The target is the RNA polymerase sigma factor 70 region 4 type 2 domain-containing protein from Pseudomonadota, or possibly one domain of it.

Target sequence: MPDSTSNPELIGALALHYDDLVAYIRRRFQGSQFAREVVHDVCVQLLEKPPQQPVKLPFAFLRKVSFNKAIDRRRADNSRAALIDYTADVPDWHVHDLDGAASLDFEQQLHALLAIIDSLPARARQVFLLHRIHGMPQKEIATELGISLNMVTQHFSRAMHTIARQWEPARRALATP

Starting binder: MSRRQRRLIRRFASRMRRAYRRIQRRFGGSSDTSIIFANLFLYFFYNGGDFDLSDEEIDFLLF

Folding the sequences together gives this model.
Amino acid sequence: MPDSTSNPELIGALALHYDDLVAYIRRRFQGSQFAREVVHDVCVQLLEKPPQQPVKLPFAFLRKVSFNKAIDRRRADNSRAALIDYTADVPDWHVHDLDGAASLDFEQQLHALLAIIDSLPARARQVFLLHRIHGMPQKEIATELGISLNMVTQHFSRAMHTIARQWEPARRALATP
Amino acid sequence: MSRRQRRLIRRFASRMRRAYRRIQRRFGGSSDTSIIFANLFLYFFYNGGDFDLSDEEIDFLLF
Repeated sequence: MPDSTSNPELIGALALHYDDLVAYIRRRFQGSQFAREVVHDVCVQLLEKPPQQPVKLPFAFLRKVSFNKAIDRRRADNSRAALIDYTADVPDWHVHDLDGAASLDFEQQLHALLAIIDSLPARARQVFLLHRIHGMPQKEIATELGISLNMVTQHFSRAMHTIARQWEPARRALATP
Repeated sequence: MSRRQRRLIRRFASRMRRAYRRIQRRFGGSSDTSIIFANLFLYFFYNGGDFDLSDEEIDFLLF
């Protein structure tokens, strides 16, 4: 199964979705600085003691670890009401600078992601689609395309890096009218 | 772009939509869409496009 062996993929997920994790914690606990500190502590924890077992759903895992860390840090402070209610009595979605991420619909995000995939260099896109969408092993891709395995690996890495680098700005652009 | 590439992109989009609709039916549609998308994207990104998500995996996507 994919991801059964790779801590680098979890670290990649953390880097890719760092701001989403911060926003997740900020919505559930007050304080942008608090949220950043929580996610930072999670980053440090995972770099120092990576999970021994594969993580099948990296972002869901990161949310759970981050939420638990936030509870631990807020424990002495008090407010069980903030932990019980998804949004405390001060909804983040009324703040002008927080509208975008919380209000995006699924189709807007999907179309933004598809546009990024469509914009990939032709060979990188081909390798990405064959490997990740069609499920073809990279060695088989090399044979089919008539290129070395090393070249397939390079094209795939290029695609993954490009998508990772472009997704956050694209999502942010959707959030800004 | 080749016809095969377009077909794969449509397949990816269809699988994403199907997974999203399944999550909506299970949880009533009030969940944070940005978080659901991020989890589905990461699932596809690291696991590939073959989606046979169990009910336990769907529950985990939201927590």

Nothing here has been measured: every structure and every effect on binding is a model's prediction.

## Variant 1: L8Y and F45N

L8Y with F45N is worth a look, because it is predicted to impair binding severely. The variant has no reliable pose, so only the old contacts offer clues. Binder Leu8, in helix 1, lies against target Leu129, Ile133 and His134. Binder Phe45, in helix 2, meets target Phe128, Met160 and Ile163. Tyrosine may crowd the first patch, and polar asparagine probably suits the greasy second one poorly. The starting binder remains the reference, the best design so far.

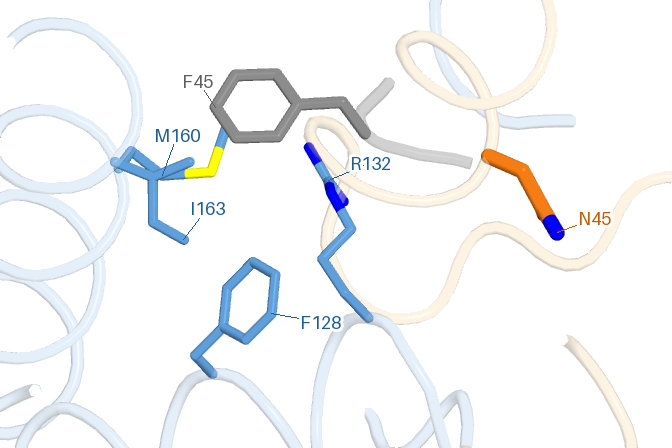
F45N overlaid on the earlier pose near target Phe128, Arg132, Met160 and Ile163, with the old side chain gray, the new one orange and target residues blue. Dashes in these pictures mark polar contacts in a single prediction; the text goes by what most predictions agree on, which may be fewer bonds.

## Variant 2: L40F, N47E and G49E

The L40F, N47E, G49E form of the binder is predicted to grip the target far less tightly, and the model cannot place it with confidence. In the reference, binder Leu40 only grazes target Phe106, while binder Asn47 and Gly49 hydrogen-bond to the backbones of target Lys56 and Arg132, respectively. Two new negative charges where helix 2 runs into a loop could disturb these close approaches. The reference stays.

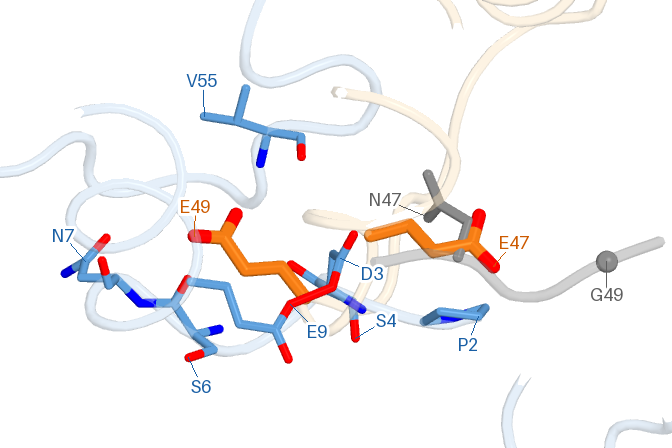
N47E and G49E overlaid on the earlier pose, near target Asp3, Asn7, Glu9 and Val55.

## Variant 3: F41Q, Y46D and E57Q

Following F41Q, Y46D and E57Q, the modelled complex is much less stable, with no trustworthy pose. Binder Phe41 had touched target Leu16, Leu113 and Ile163, and binder Tyr46 had leaned on target Glu9 and Ala13. Glutamine gives up hydrophobic surface, and aspartate could repel that glutamate. E57Q also removes the charge behind a salt bridge to target Lys56. Any of these could contribute, and none is kept.

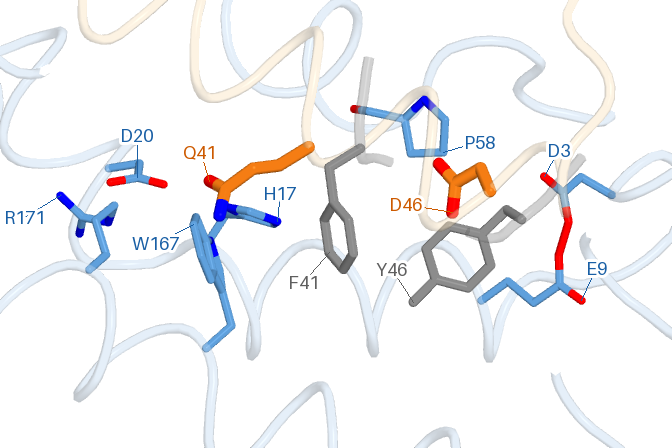
Y46D and F41Q overlaid on the earlier pose, near target Glu9, His17, Asp20 and Trp167.

## Variant 4: F41L and F63I

F41L with F63I deserves a look, because it improves predicted binding. Binder Leu41 keeps the contact with target Leu113 and trades Leu16 and Ile163 for Trp93 and Trp167. Unlike the glutamine tried here, leucine shrinks the side chain while keeping it hydrophobic, which may suit these bulky rings. At the binder's tail, Ile63 rests on target Lys64, which phenylalanine only brushed. The credit cannot be divided, and both changes enter the reference.

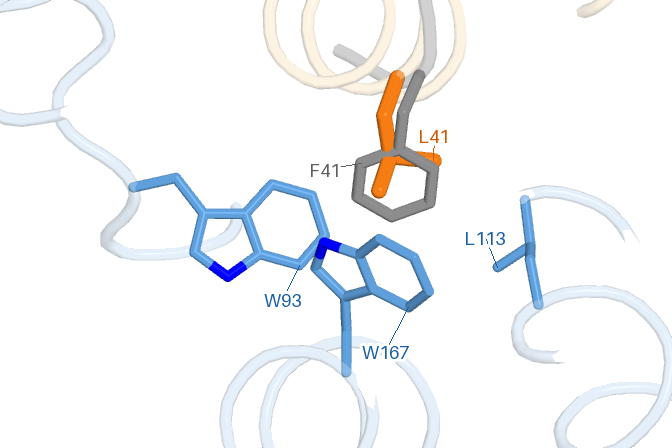
F41L with target Trp93, Leu113 and Trp167, the old binder overlaid on the new pose.

## Variant 5: Q5E, S14R and A38Q

The Q5E, S14R, A38Q form is expected to grip the target more tightly. Binder Glu5 turns a hydrogen bond with target Arg125 into a salt bridge and still touches target Leu129. This charge pairing is the most visible gain, though it is not tested alone. Binder Met1 also picks up target Asp118. On the binder, Arg14 has no lasting contact, and Gln38 merely skims target Arg171. All three changes carry forward.

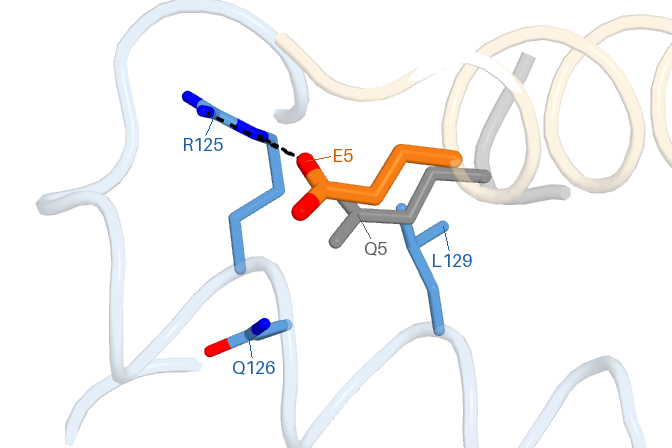
Q5E with target Arg125, Gln126 and Leu129.

## Variant 6: F37Y, L42A, E57S and L61M

After F37Y, L42A, E57S and L61M, the complex is predicted to be less stable. Binder Phe37, in helix 2, sits among target Phe106, Gln109, Leu110, Leu113 and Trp167. Tyrosine keeps only Phe106, the pose moves, and binder Leu41 loses target Leu113. A hydroxyl may be hard to accommodate in this largely hydrophobic pocket. The other three positions have no stable contacts in the current reference, which stays.

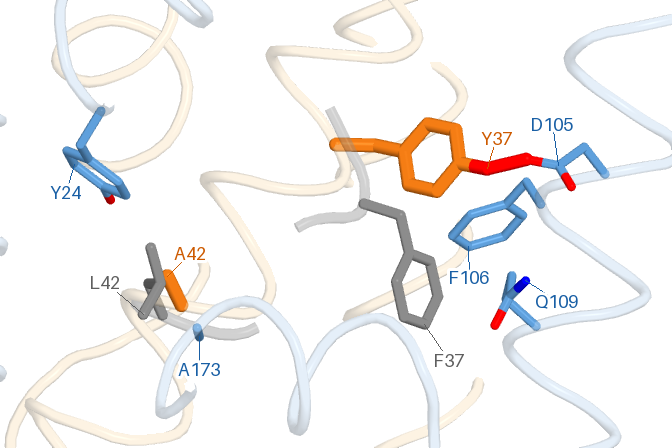
F37Y and L42A near target Tyr24, Phe106, Gln109 and Ala173, the old binder overlaid on the new pose.

## Variant 7: I9T, R17K, E56A and D59Y

The combination I9T, R17K, E56A and D59Y merits attention, because it weakens predicted binding. Binder Ile9 spans target Leu114 and Leu129, whereas the smaller, more polar threonine reaches only Leu114. Binder Lys17 preserves the salt bridge to target Glu107 but packs less against it. The two helix 3 changes stay clear of the target. Thinner packing along helix 1 may explain the altered pose, and the variant is dropped.

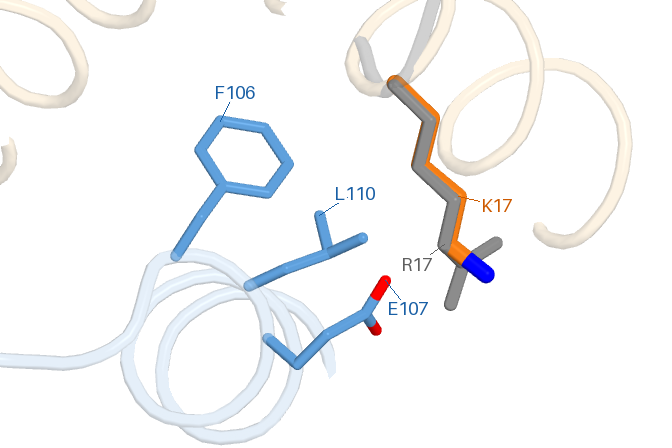
R17K with target Phe106, Glu107 and Leu110, the old binder overlaid on the new pose.

## Variant 8: F12K, F37N, F44V and E56H

The F12K, F37N, F44V, E56H form is predicted to hold the target far more weakly, and no dependable pose emerges. Besides binder Phe37, it loses Phe12, which covers target Leu113, Leu114, Ile117 and Ile133, and Phe44, which meets target Phe128, Arg132 and Ile133. Swapping those rings for charged, polar or small side chains probably strips much of the hydrophobic interface. The reference is unchanged.

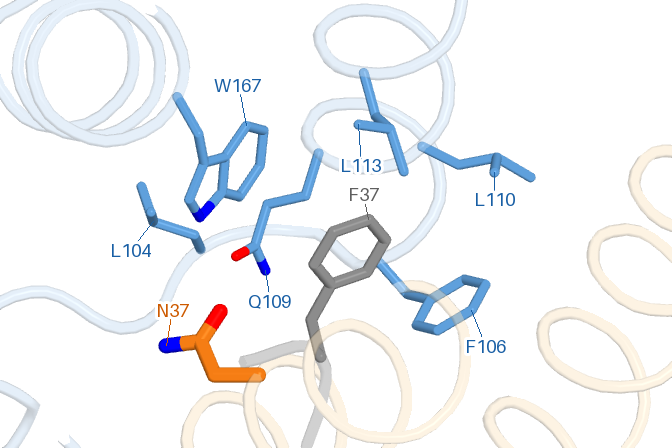
F37N overlaid on the earlier pose, with target Phe106, Gln109, Leu110, Leu113 and Trp167.

## Variant 9: M16F, Y20F, F45L and G49A

Following M16F, Y20F, F45L and G49A, the computed complex is more stable. Binder Leu45 keeps target Met160 and Ile163, exchanges Ala164 for Phe128, and retains its backbone hydrogen bond to target Arg132. Binder Ala49 also keeps its backbone bond to Arg132, while its new methyl group reaches target Ile133. In helix 1, binder Phe16 and Phe20 both rest on target Phe106, now joined by Arg17, though position 16 gives up target Leu110. Closer hydrophobic fit at both sites is a plausible explanation, and all four changes join the reference.

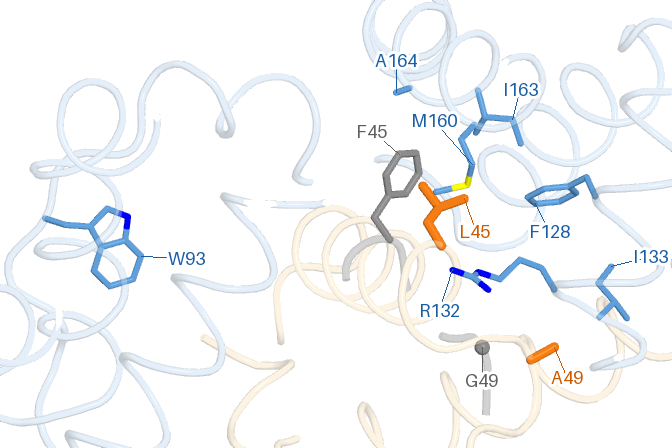
F45L and G49A with target Phe128, Arg132, Ile133, Met160 and Ile163.

## Variant 10: A13Y and F20L

A13Y with F20L is worth examining, because it is predicted to impair binding. Binder Tyr13 gains a hydrogen bond to target Glu107 and packs against target Leu110 and Leu114, which alanine hardly reached. However, binder Phe16, Arg17 and Phe37 all lose target Phe106, even though Leu20 still touches it. The new contacts seem not to repay the disruption around that ring, so the reference stays.

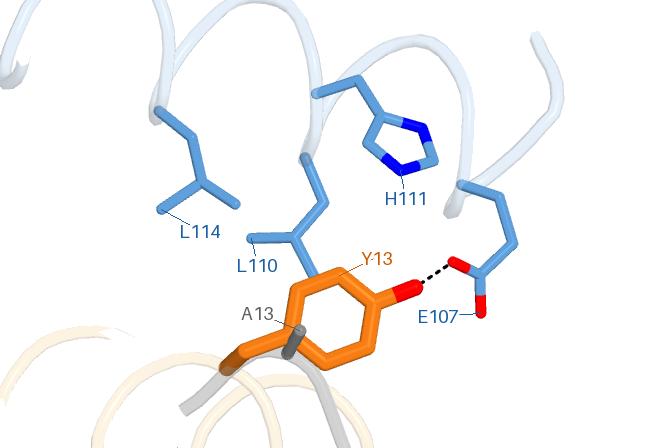
A13Y with target Glu107, Leu110, His111 and Leu114.

## Variant 11: Q24M and Y46E

The Q24M, Y46E form grips the target less tightly in the prediction. Binder Met24 finds target Leu98, where glutamine had no regular partner. Binder Glu46 makes a backbone hydrogen bond to target Arg132 but loses the tyrosine's contact with target Met160, and the binder repositions. Together with the earlier aspartate, this hints that an acid is a poor substitute for the ring. Neither change is kept.

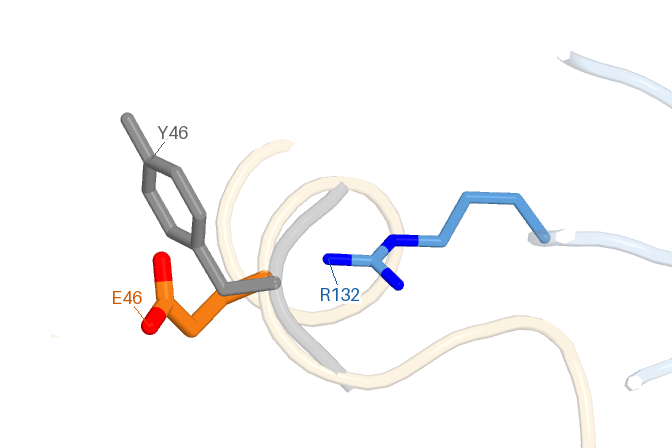
Y46E with target Arg132, the old binder overlaid on the new pose.

## Variant 12: L8I, R15L, F37I and L62F

With L8I, R15L, F37I and L62F, the complex is expected to be much less stable. Binder Ile8 keeps the leucine's partners, and binder positions 15 and 62 have little or no contact either way. The clearest loss is at binder Ile37, which no longer reaches target Leu110 or Leu113. Isoleucine is hydrophobic but probably too short to fill the pocket. The reference stands.

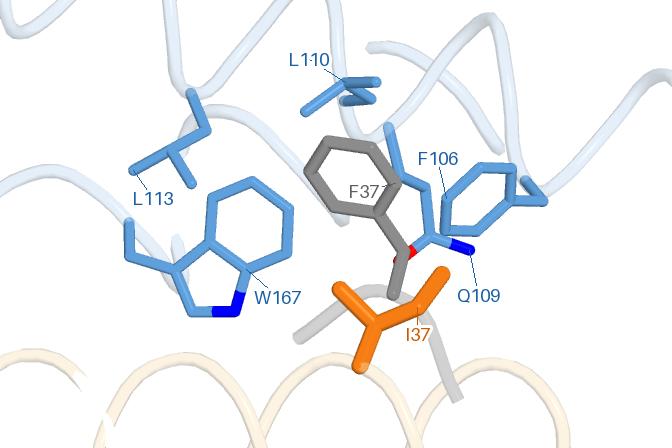
F37I with target Phe106, Gln109, Leu110, Leu113 and Trp167.

## Variant 13: E5L, N47Q and G48A

E5L with N47Q and G48A is worth a look, because predicted binding falls sharply, leaving no credible pose. Leucine cannot make binder Glu5's salt bridge to target Arg125. Binder Asn47 and Gly48 only graze target Arg132, but glycine permits backbone angles that alanine resists, so the turn after helix 2 may also suffer. The variant is set aside.

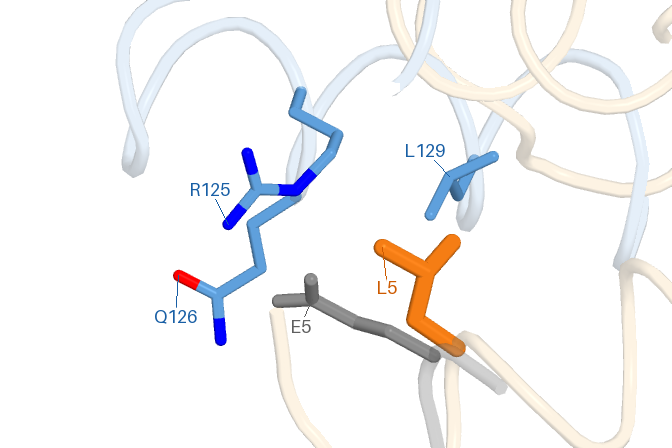
E5L overlaid on the earlier pose, with target Arg125, Gln126 and Leu129.

## Variant 14: M1I, R11I and D32T

The M1I, R11I, D32T form is predicted to grip the target about as tightly as the reference. Binder Ile1 touches target Asp118 and Arg125, just as methionine does. Binder Arg11 and Asp32 had only glancing contacts, which their replacements lose. These edge positions appear tolerant, but without a gain the reference stays.

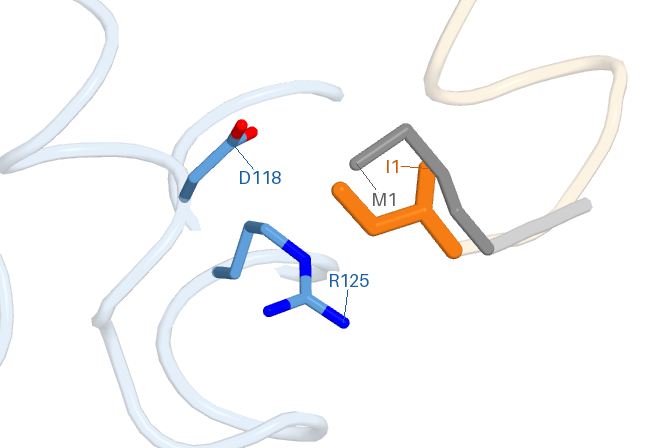
M1I with target Asp118 and Arg125.

## Variant 15: F37I, F60D and I63Y

Following F37I, F60D and I63Y, the modelled complex is far less stable. Binder Asp60 gains a salt bridge to target Lys64, and binder Tyr63 lies against target Lys64 and Phe67. Yet binder Ile37, while picking up target Pro169, again misses Leu110 and Leu113. Seeing the same loss with different accompanying changes strengthens the suspicion that position 37 needs its ring. Nothing carries forward.

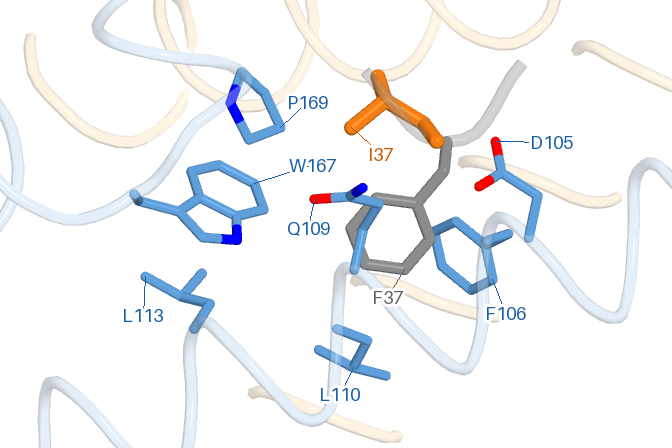
F37I with target Phe106, Leu110, Leu113, Trp167 and Pro169.

## Variant 16: F20V, S34A, L45I and E56H

The set F20V, S34A, L45I and E56H deserves attention, because it greatly impairs predicted binding. Binder Ile45 keeps target Met160 and gains Pro91 but loses Phe128 and Ile163, suggesting that shape matters here as well as hydrophobicity. Binder Ala34 lacks the hydroxyl with which serine can bond to the backbone of target Ala101. Binder Val20 offers target Phe106 less surface, and binder His56's new contact with target Lys56 apparently cannot compensate. The reference holds.

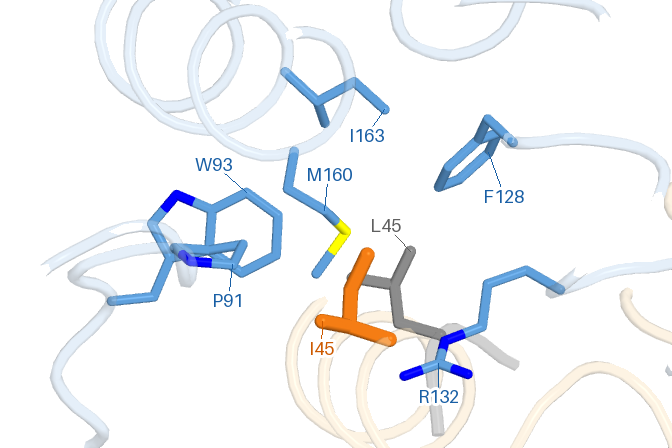
L45I with target Pro91, Phe128, Arg132, Met160 and Ile163.

## Variant 17: F27T and S30T

The F27T, S30T form is computed to hold the target about as firmly as the reference. These binder positions, late in helix 1 and in the following loop, make no persistent target contact before or after. The pose does move, but the loss of a ring outside the interface seems to cost little. The reference is retained.

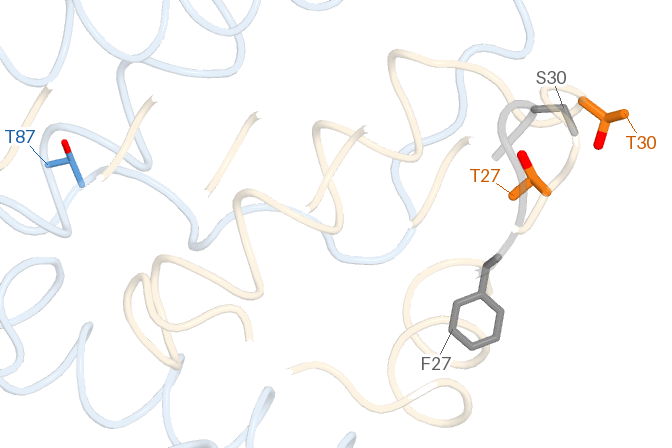
S30T and F27T with target Thr87.

## Variant 18: L8K, F20V and I63M

After L8K, F20V and I63M, the predicted complex is much less stable. None of the new side chains holds a steady contact. Binder Lys8 leaves target Leu129, Ile133 and His134, probably because a charge suits that patch poorly, and binder Val20 comes off target Phe106. The binder shifts, breaking the salt bridge from its Arg4 to target Glu144. These changes are discarded.

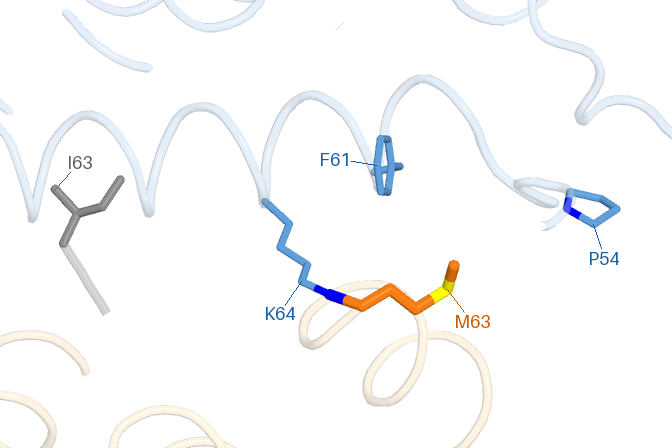
I63M near target Pro54, Phe61 and Lys64, the old binder overlaid on the new pose.

## Variant 19: E5D, F37R and F60Y

E5D with F37R and F60Y is worth a look, because it is expected to weaken binding greatly. Binder Asp5 keeps the salt bridge to target Arg125, and binder position 60 had little contact to lose. Binder Arg37 retains only target Phe106, as one might expect of a charge in a hydrophobic pocket. As the pose moves, binder Arg4, Phe12 and Phe20 lose target Glu144, Leu113 and Phe106, respectively. The reference stays.

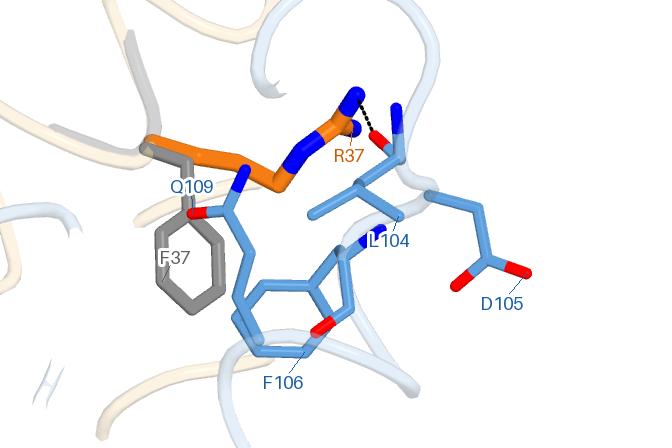
F37R with target Leu104, Asp105, Phe106 and Gln109, the old binder overlaid on the new pose.

## What the target wants

The best design is variant 9, which carries Q5E, S14R, M16F, Y20F, A38Q, F41L, F45L, G49A and F63I. Its predicted binding is far better than the starting binder's, and its interface is modelled with confidence.

Final binder: MSRRERRLIRRFARRFRRAFRRIQRRFGGSSDTSIIFQNLLLYFLYNGADFDLSDEEIDFLLI

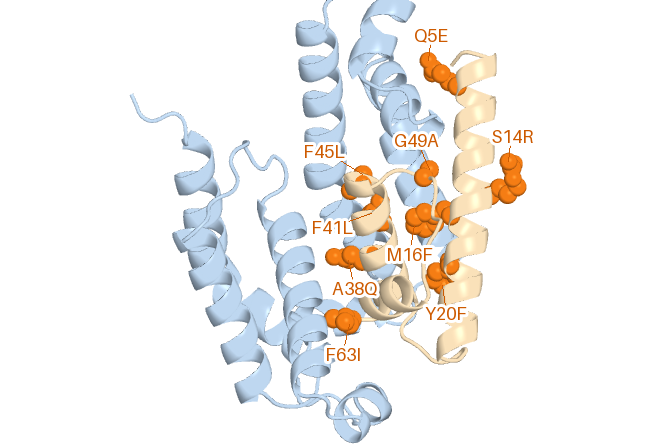
The final complex, with the target pale blue, the binder pale orange and side chains that differ from the start as orange spheres.

The predictions favor a hydrophobic face on binder helices 1 and 2, though changes were always tested in groups, so single-position preferences are inferences. Binder Phe37 looks central, filling the pocket of target Phe106, Gln109, Leu110, Leu113 and Trp167. Every variant that replaces it fares worse. Binder Phe16 and Phe20 add rings against target Phe106, while binder Leu8, Ile9, Phe12 and Phe44 cover the surface around target Leu114, Phe128, Leu129 and Ile133.

Elsewhere the predictions favor moderate size: leucine at binder position 41 against target Leu113 and Trp167, leucine at 45 against target Phe128, Met160 and Ile163, and alanine at 49, where the backbone bonds to target Arg132.

Around this core, the favored design pairs binder Arg4, Glu5 and Arg17 with target Glu144, Arg125 and Glu107. Binder Ser34, Gln38 and Asn39 hydrogen-bond to target Ala101, Arg171 and Arg63, and binder Tyr46 rests on target Met160.

The predictions argue against polar or charged side chains in the hydrophobic core, acids at binder position 46, and the beta-branched substitutes tried at 20, 37 and 45. They also give little reward for new edge contacts when central packing is lost.